The target was the Rus Holliday junction resolvase.

Target sequence: MTNLRITTAQARKAGLGPRFGVKTKSGKRTTNPDPVPKVPAHLVEGQGFAPMNNELLWCEVLITPPTVNHYWIRGKNKTNRLSKRAIHFIDVMKRFIEPAGYLGRVRVRIEYAPPDAKVRDIDNIVKPCFDALSKAGLILDDSQVDELTVKRLPVFKGGKLVIQVEKLKV

Starting minibinder sequence: QNIYDRLVDEIFDKVAEILEKNLSDKAVKDYIKTLKKLLKAVKKSGDDSDSAKHLKRVTKNAIDILKWELAKRAAAQ

Backbone model:
């Protein structure tokens, strides 16, 4: 099990509200926080970097990832299906992720620049990112992830997502 | 260990065998057919347990990985 690591100091340095102990409004800010982006999936900008050493993936995509709370929608017969926002995200990420089919243990590093200064939980984008890694064929299943880091970057208009995946020696 | 969890482990093992030992295209295609039958059977069962959902995910992903492997092999010819 990999624990998300972020300190109060890291949150303050990243300029995150509510500035460490100040309560913010809750609940209502999540009324459909993940609209389908207007930019079609095939036009979302990004780039990959050539893997080095034990790297499987290093990409940077100009997108705001969806949050886990609205990624899956309860379908009929008690099944879950992907939201339209999730489908868009997967279609985008597949353009930047090679289907390596790696079966060993991995470390995942996620850096996320939110599109504005609104309050957001840093870990809400983790499960969507893991889902993209498996659906694009980089790994077979997210159970292969032993280490995870998530870092909030300064605000970037339109959002920015950086994902690095490395093989672990075990 | 329930049957679904054991099947997930078997899929990991077989995909690893195919890729690490570079088994023939026929072996890969045959296993894809097996996985498609498994996926169909699990979907028909109507089982919505976490284990069944996990098996469906792994099975779908394995099929895709093996198809990509065949495409990579064809490109290398």
């Amino acid at each position: 099990m990999t624990n998300l690591r972020i300190t109060t100091a890291q949150a303050r340095k990243a300029g995150l509200g509510p500035r460490f102990g100040v309560k913010t409004k809750s609940g209502k800010r999540t009324t459909n926080p993940d609209p389908v982006p207007k930019v079609p999936a095939h036009l979302v900008e990004g780039q990959g970097f050539a893997p080095m050493n034990n790297e499987l993936l290093w990409c940077e995509v100009l997108i705001t990832p969806p949050t886990v709370n609205h990624y899956w929608i309860r379908g009929k017969n008690k099944t879950n299906r992907l939201s339209k926002r999730a489908i868009h995200f997967i279609d985008v990420m597949k353009r930047f992720i090679e289907p390596a089919g790696y079966l060993g243990r991995v470390r995942v590093r996620i850096e996320y620049a939110p599109p504005d200064a609104k309050v957001r939980d840093i870990d809400n984008i983790v499960k969507p990112c893991f889902d993209a890694l498996s659906k694009a064929g980089l790994i077979l299943d997210d159970s292969q992830v032993d280490e995870l880091t998530v870092k909030r970057l300064p605000v970037f208009k339109g959002g920015k997502l950086v994902i690095q995946v490395e093989k672990l020696k075990v | 260990q329930n049957i679904y969890d054991r099947l997930v482990d078997e899929i990991f093992d077989k995909v690893a065998e195919i890729l690490e030992k570079n088994l023939s295209d026929k072996a890969v295609k045959d296993y894809i057919k097996t996985l498609k039958k498994l996926l169909k059977a699990v979907k028909k069962s109507g089982d919505d347990s976490d284990s069944a959902k996990h098996l469906k995910r792994v099975t779908k992903n394995a099929i895709d990985i093996l198809k990509w492997e065949l495409a990579k092999r064809a490109a290398a010819q």

All structures and changes in binding described here were predicted by computation, and none was checked by measurement.

## Variant 1: positions 29, 31 and 57

The binder substitutions p.Lys29Arg, p.Tyr31Glu and p.Arg57Lys were together predicted to boost binding over the starting design. On helix 3, Arg57 had only grazed target Asp141, whereas Lys57 formed salt bridges with target Asp141 and Asp142. Positions 29 and 31, on helix 2, had no lasting target contact before or after. The shorter lysine may have placed its charge better against the acidic pair, although its effect was not isolated. This variant became the working design.

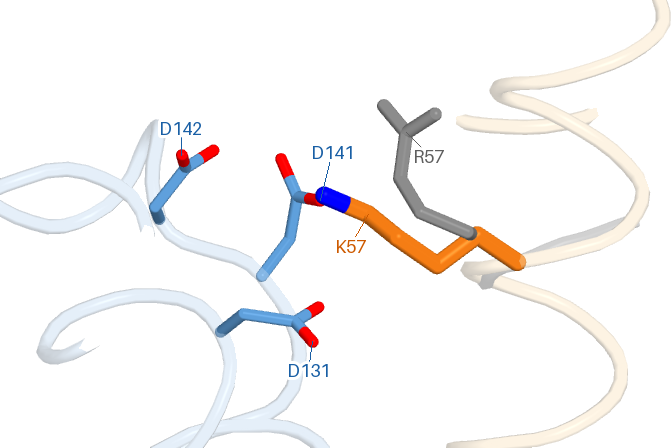
The p.Arg57Lys substitution near target Asp131, Asp141 and Asp142, with the old side chain gray, the new one orange and target residues blue. Only one of the repeated predictions is pictured each time, with dashes for its possible hydrogen bonds; the description keeps to bonds found in a majority of the models.

## Variant 2: positions 7 and 72

With p.Leu7Gln and p.Lys72Arg, the modelled interaction got stronger. Position 7, on helix 1, engaged the target in neither form. On helix 3, Arg72 kept the hydrogen bond that Lys72 had made to the backbone of target Pro99. Arginine's longer reach and additional donor groups might suit that bond, but the unchanged contacts left the gain unexplained. Both substitutions were carried forward.

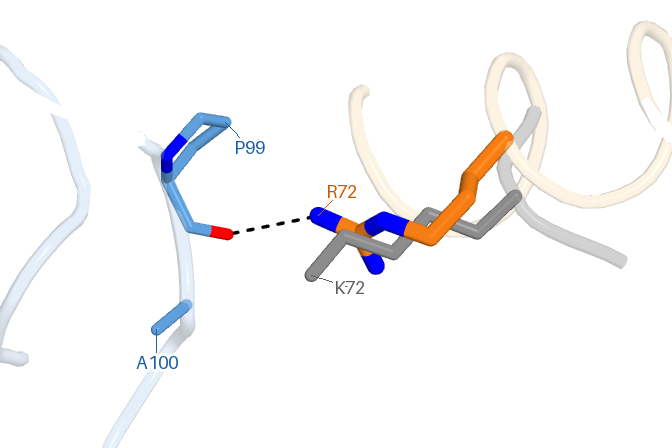
The p.Lys72Arg substitution beside target Pro99 and Ala100.

## Variant 3: positions 58, 65 and 68

Combining p.Val58Lys, p.Ile65Val and p.Trp68Tyr on helix 3 was strongly disfavored by the calculation. Binder Val58 had rested on target Leu140 and Asp141, Ile65 on target Gly101 and Leu140, and Trp68 on target Pro99, Ala136 and Gly137. The variant could not be placed reliably, so its contacts were unknown. Adding a charge while shrinking two side chains plausibly spoiled this largely nonpolar face. The working design was kept.

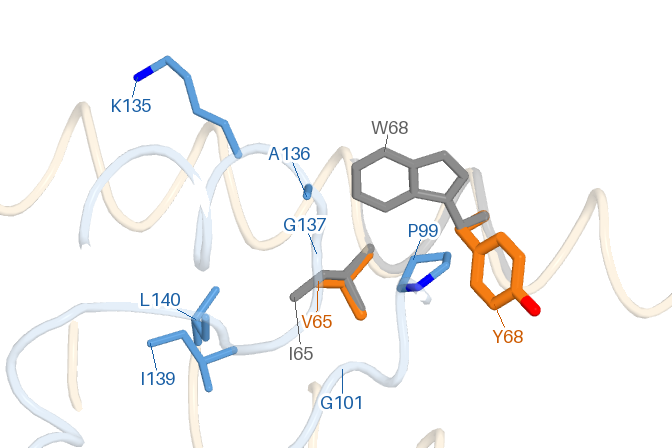
The p.Trp68Tyr and p.Ile65Val substitutions, overlaid on the earlier design's pose, near target Pro99, Gly101, Gly137 and Leu140.

## Variant 4: position 72

The p.Arg72Gln variant was expected to be a much weaker binder and was dropped. Binder Arg72 had donated a hydrogen bond to the backbone of target Pro99, while Gln72 found no stable partner. Glutamine can also donate hydrogen bonds, so the loss suggested that this site needed the length or positive charge shared by lysine and arginine.

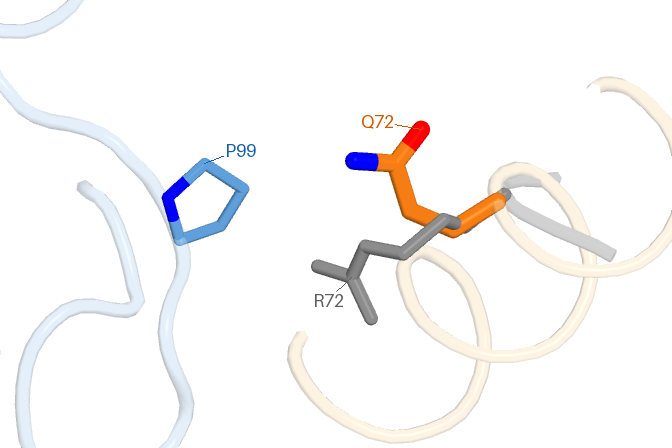
The p.Arg72Gln substitution with target Pro99.

## Variant 5: positions 64 and 68

The helix 3 pair p.Asp64Gly and p.Trp68Arg was predicted to diminish binding greatly. Binder Trp68 had covered target Pro99, Ala136 and Gly137, but Arg68 reached only Pro99. Binder Arg72 also lost its hydrogen bond and His54 its packing against target Asp141, although binder Asn61 gained packing against target Leu140. Losing the broad indole ring was a likely cause. Position 64 made no consistent contact either way, but glycine there could have loosened the helix. Neither substitution was kept.

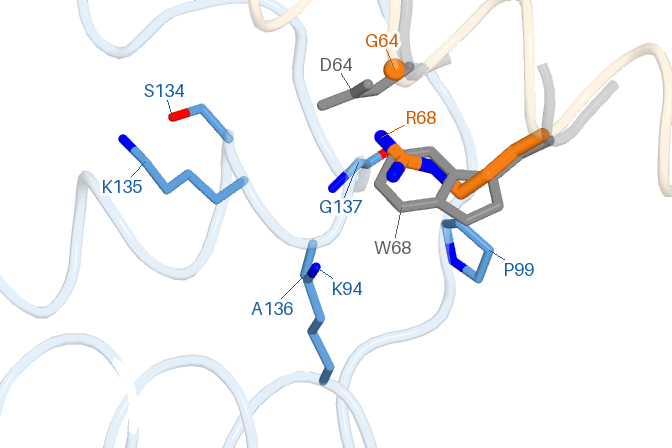
The p.Trp68Arg and p.Asp64Gly substitutions near target Pro99, Lys135, Ala136 and Gly137.

## Variant 6: position 16

On helix 1, p.Ala16Val was inferior by the score. Binder Ala16 had only brushed target Leu103, and Val16 packed against it, so the contacts did not explain the decline. Valine branches close to the backbone and suits helices less well than alanine, which may have outweighed the added contact. Alanine stayed in the working design.

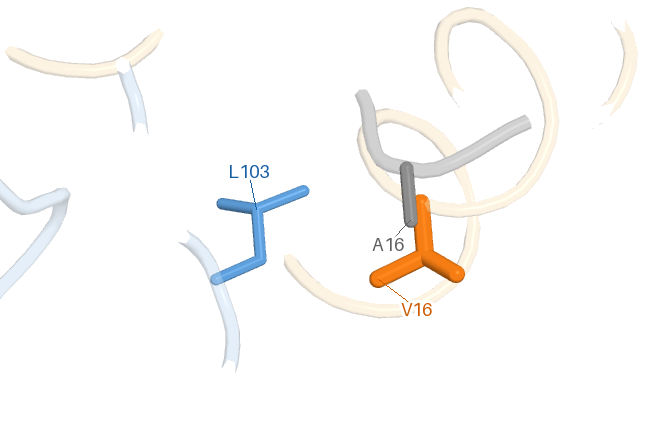
The p.Ala16Val substitution next to target Leu103.

## Variant 7: position 15

The neighboring substitution p.Val15Met was favored by the calculation. Both the old and new binder side chains lay against target Leu103, so no new partner accounted for the gain. Methionine, being longer and more flexible, may have fitted the leucine more closely, and it is also more at home in a helix. Met15 joined the working design.

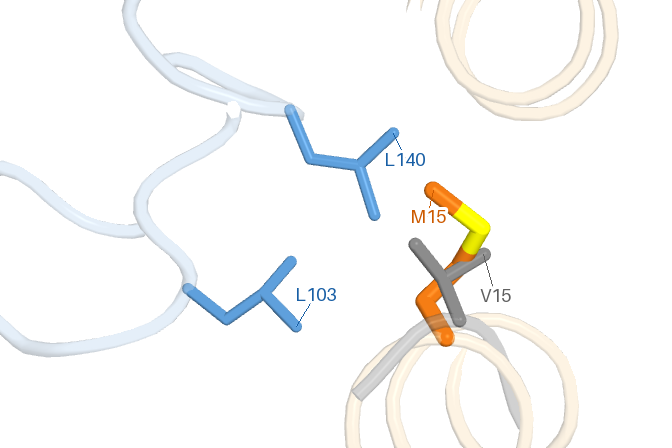
The p.Val15Met substitution with target Leu103 and Leu140.

## Variant 8: positions 21 and 68

After p.Lys21Gly and p.Trp68Ile, the modelled interaction got much weaker. Binder Ile68 still met target Pro99 but gave up tryptophan's contacts with target Ala136 and Gly137. As in variant 5, binder His54 stopped packing against target Asp141, and binder Asn61 settled against target Leu140. Hydrophobicity alone thus seemed insufficient at position 68. However, glycine at position 21, outside the interface, might also have destabilized helix 1. The pair was discarded.

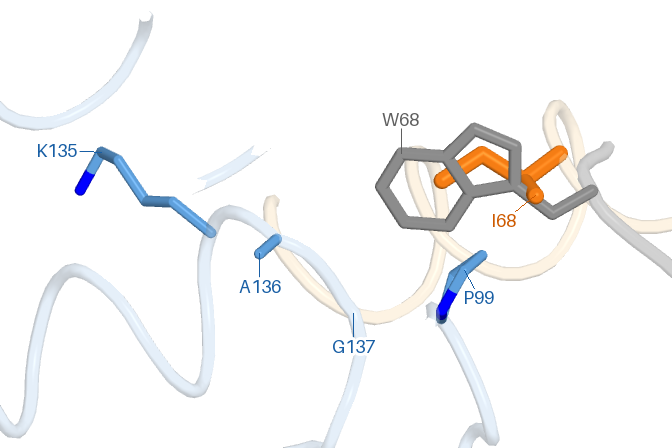
The p.Trp68Ile substitution near target Pro99, Lys135, Ala136 and Gly137.

## Variant 9: positions 58 and 61

A variant carrying p.Val58Ser and p.Asn61Arg on helix 3 was far inferior by the score. Binder Asn61 had sat against target Ser134, hydrogen bonding to it and to the backbone of target Leu140. Binder Val58 had packed against target Leu140 and Asp141. No dependable binding arrangement emerged for the variant. Serine probably offered too little nonpolar surface, or arginine was too long for asparagine's close-range bonds. The working design stood.

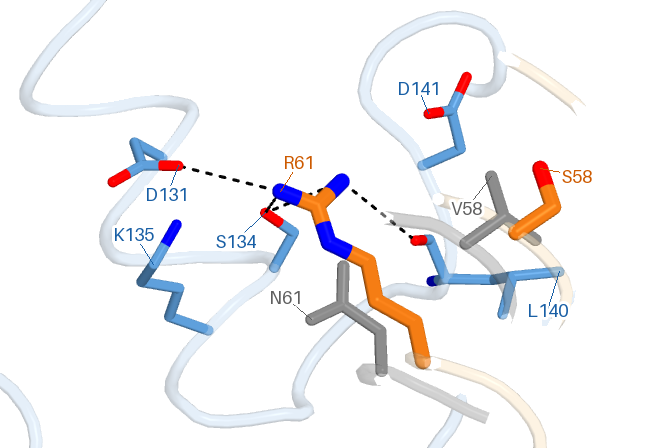
The p.Asn61Arg and p.Val58Ser substitutions near target Ser134, Leu140 and Asp141.

## Variant 10: positions 20 and 61

Together, p.Glu20Leu and p.Asn61Leu were predicted to diminish binding sharply and were not adopted. Binder Glu20, on helix 1, had made only glancing contact with target Leu103, and the new complex was too uncertain to interpret. Leucine is close to asparagine in size, but its side chain cannot hydrogen bond to target Ser134 or the Leu140 backbone. That made position 61 the likelier cause, though it was not changed alone.

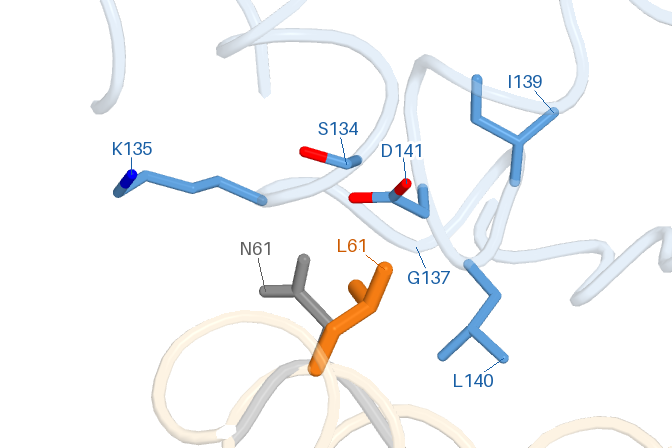
The p.Asn61Leu substitution, overlaid on the earlier design's pose, near target Ser134, Ile139 and Leu140.

## Variant 11: positions 15, 16 and 19

The helix 1 combination p.Met15Trp, p.Ala16Glu and p.Leu19Phe was expected to give a far weaker binder. Binder Met15 had leaned on target Leu103, Ala16 had skimmed that residue, and Leu19 had lightly touched target Gly101 and Leu103. The variant's position on the target was unresolved. Two bulky rings and a negative charge may have been more than the surface around that leucine could accommodate. None was carried forward.

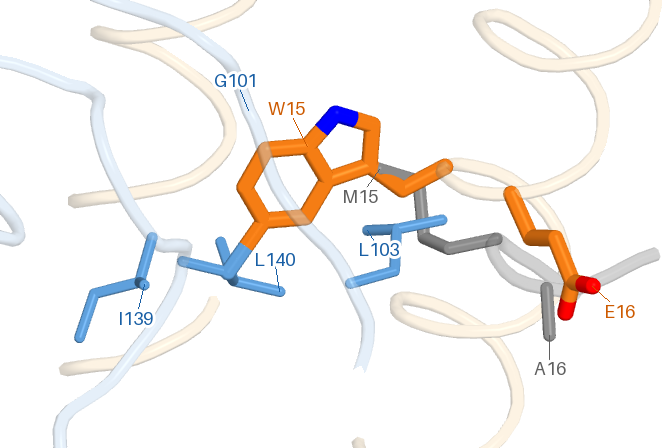
The p.Met15Trp and p.Ala16Glu substitutions near target Gly101, Leu103, Ile139 and Leu140.

## Variant 12: positions 65, 68 and 72

The calculation disfavored p.Ile65Tyr, p.Trp68Leu and p.Arg72Glu as a set. Binder Ile65 had contacted target Gly101, Gly137 and Leu140. Tyr65 kept the glycines and lost the leucine, while adding packing and a backbone hydrogen bond at target Pro99. Binder Leu68 retained only that proline, and Glu72 merely grazed it, without arginine's hydrogen bond.

Elsewhere, binder Met15 and Asn61 gained packing against target Leu140, and binder His54 bonded to target Ser143. Binder Phe12 and His54 lost packing against target Asp141, and binder Lys57 no longer lay near target Lys127. Tyrosine may have partly offset the losses at positions 68 and 72, but the working design was retained.

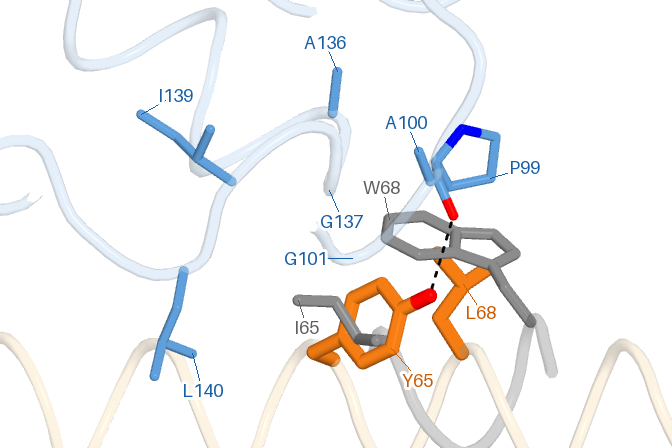
The p.Ile65Tyr and p.Trp68Leu substitutions near target Pro99, Gly101, Gly137 and Leu140.

## Variant 13: position 62

With p.Ala62Ile alone, the modelled interaction became far weaker. Binder Ala62, on helix 3, had just reached target Leu140, and the isoleucine variant had no trustworthy placement. Light contact evidently did not imply spare room: a larger, branched side chain probably crowded the target leucine or the binder's own core. Alanine was kept.

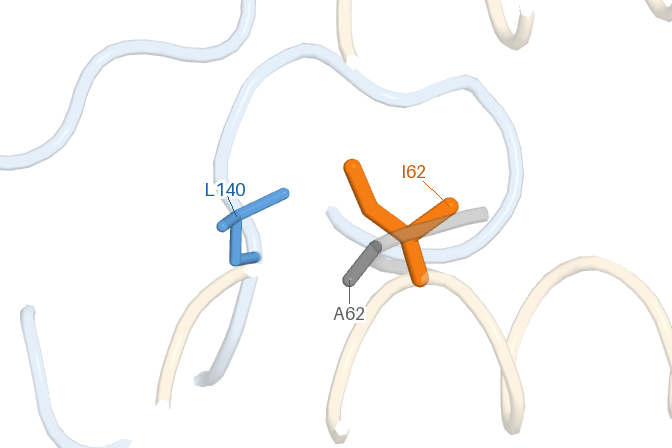
The p.Ala62Ile substitution beside target Leu140.

## Variant 14: position 19

The p.Leu19Met substitution was predicted to leave binding about the same. On helix 1, Leu19 had been at the edge of contact with target Gly101 and Leu103, whereas Met19 packed against Leu103 alone. This peripheral position seemed to accept either medium-sized nonpolar side chain, with no evident reward for the firmer contact. The working design kept leucine.

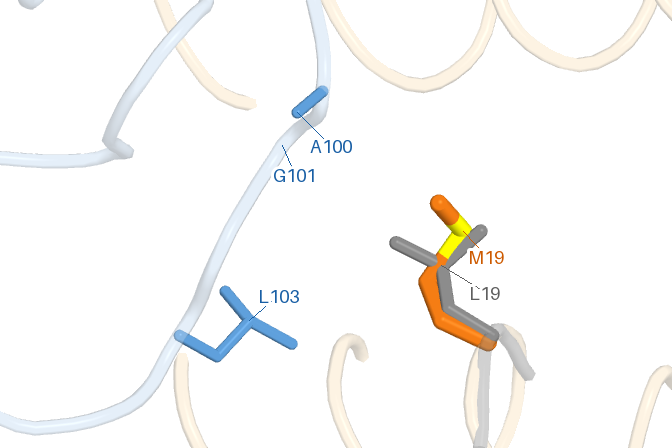
The p.Leu19Met substitution near target Ala100, Gly101 and Leu103.

## Variant 15: positions 12 and 65

Pairing p.Phe12Met with p.Ile65Lys was heavily disfavored by the calculation. From helix 1, Phe12 had spanned target Leu103, Leu140, Asp141 and Gln144. From helix 3, Ile65 had covered target Gly101, Gly137 and Leu140. The variant gave no credible model of the complex. Removing the aromatic ring, bringing a charge onto the nonpolar patch, or both could have been responsible. Both substitutions were set aside.

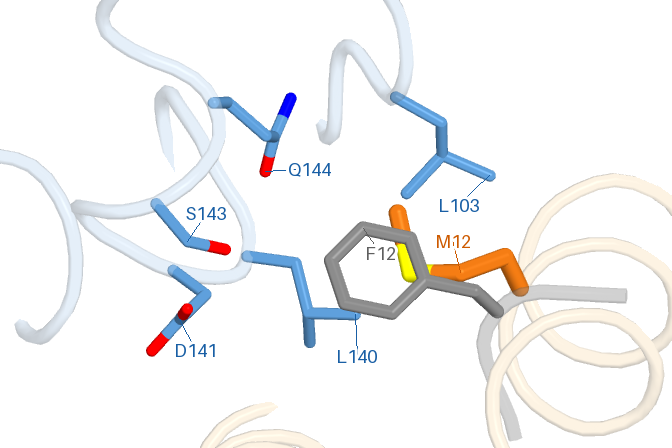
The p.Phe12Met substitution near target Leu103, Leu140, Asp141 and Gln144.

## Variant 16: positions 61 and 72

The variant with p.Asn61Tyr and p.Arg72Trp was expected to bind much more weakly and was not kept. Its orientation on the target could not be established. Binder Asn61 had hydrogen bonded to target Ser134 and the Leu140 backbone, and binder Arg72 to the backbone of target Pro99. Both replacements carry hydrogen bond donors, but their large, rigid rings probably could not present them in the same places.

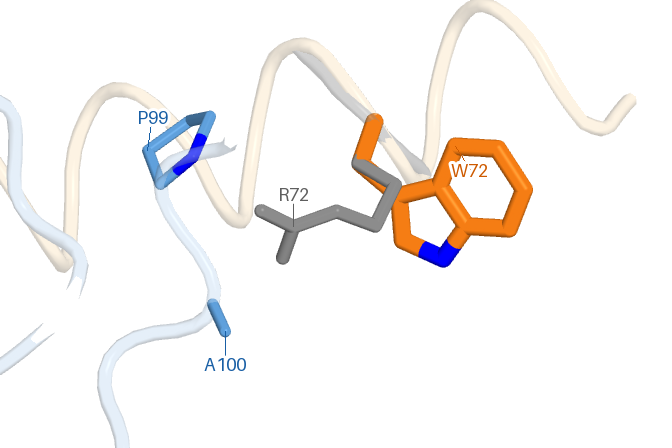
The p.Arg72Trp substitution, overlaid on the earlier design's pose, beside target Pro99 and Ala100.

## Variant 17: positions 15, 65 and 68

The set p.Met15Leu, p.Ile65Val and p.Trp68Phe was greatly inferior by the score. Binder Leu15 kept target Leu103 and added Leu140, and binder Phe68 kept all of tryptophan's partners. Binder Val65, however, held only target Gly101, losing Gly137 and Leu140.

Nearby, binder Phe12 lost target Asp141, binder Asn61 gained packing against target Leu140, and binder Lys57 was no longer close to the like charge of target Lys127. The shortened side chain at position 65 was a plausible cause, although the other substitutions could have contributed. None was adopted.

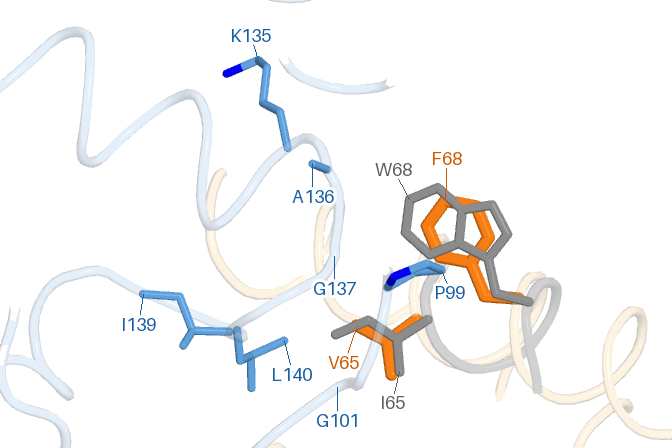
The p.Trp68Phe and p.Ile65Val substitutions near target Pro99, Gly101, Ala136, Gly137 and Leu140.

## The resulting design

The best design overall was variant 7, which carried p.Leu7Gln, p.Val15Met, p.Lys29Arg, p.Tyr31Glu, p.Arg57Lys and p.Lys72Arg. It was predicted to be a far stronger binder than the starting design, and its interface was modelled with confidence.

Final sequence: QNIYDRQVDEIFDKMAEILEKNLSDKAVRDEIKTLKKLLKAVKKSGDDSDSAKHLKKVTKNAIDILKWELARRAAAQ

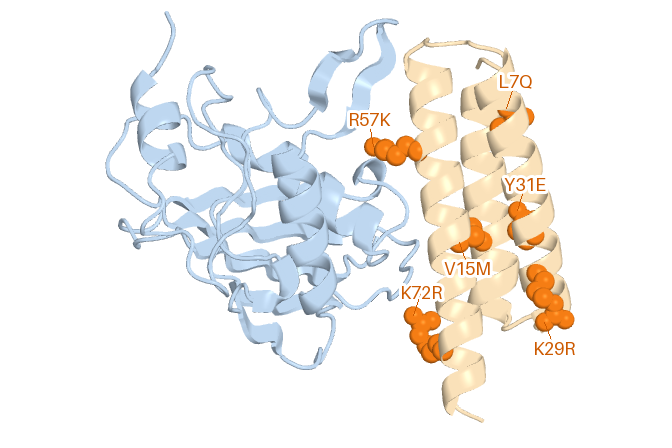
The whole final complex, with the target pale blue, the binder pale orange and side chains that differ from the start as orange spheres.

## What the target wanted from a binder

The predictions favored a nonpolar face from binder helices 1 and 3 over target Leu103 and Leu140. It consisted of aromatic Phe12, flexible Met15, compact Val58 and the larger Ile65. Beside it, the broad ring of binder Trp68 covered target Pro99, Ala136 and Gly137. Every variant that replaced binder Phe12, Val58, Asn61, Ile65 or Trp68 was disfavored, though each also carried other substitutions.

Around this face, the preferred polar side chains appeared to be those whose reach matched their partners. Binder Asn61 bonded at short range to target Ser134 and the Leu140 backbone, while a long, basic residue at binder position 72 reached the backbone of target Pro99. Binder His54 hydrogen bonded to target Asp141, and binder Lys57 paired with target Asp141 and Asp142 despite the nearby target Lys127.

The predictions argued against branched replacements for the binder's alanines at 16 and 62, and against glutamine at 72. Less directly, the combined substitutions argued against charges at 58 or 65, smaller side chains at 65 or 68, bulky or nonpolar residues at 61, and large rings crowded around target Leu103. Added contact alone did not ensure stronger predicted binding.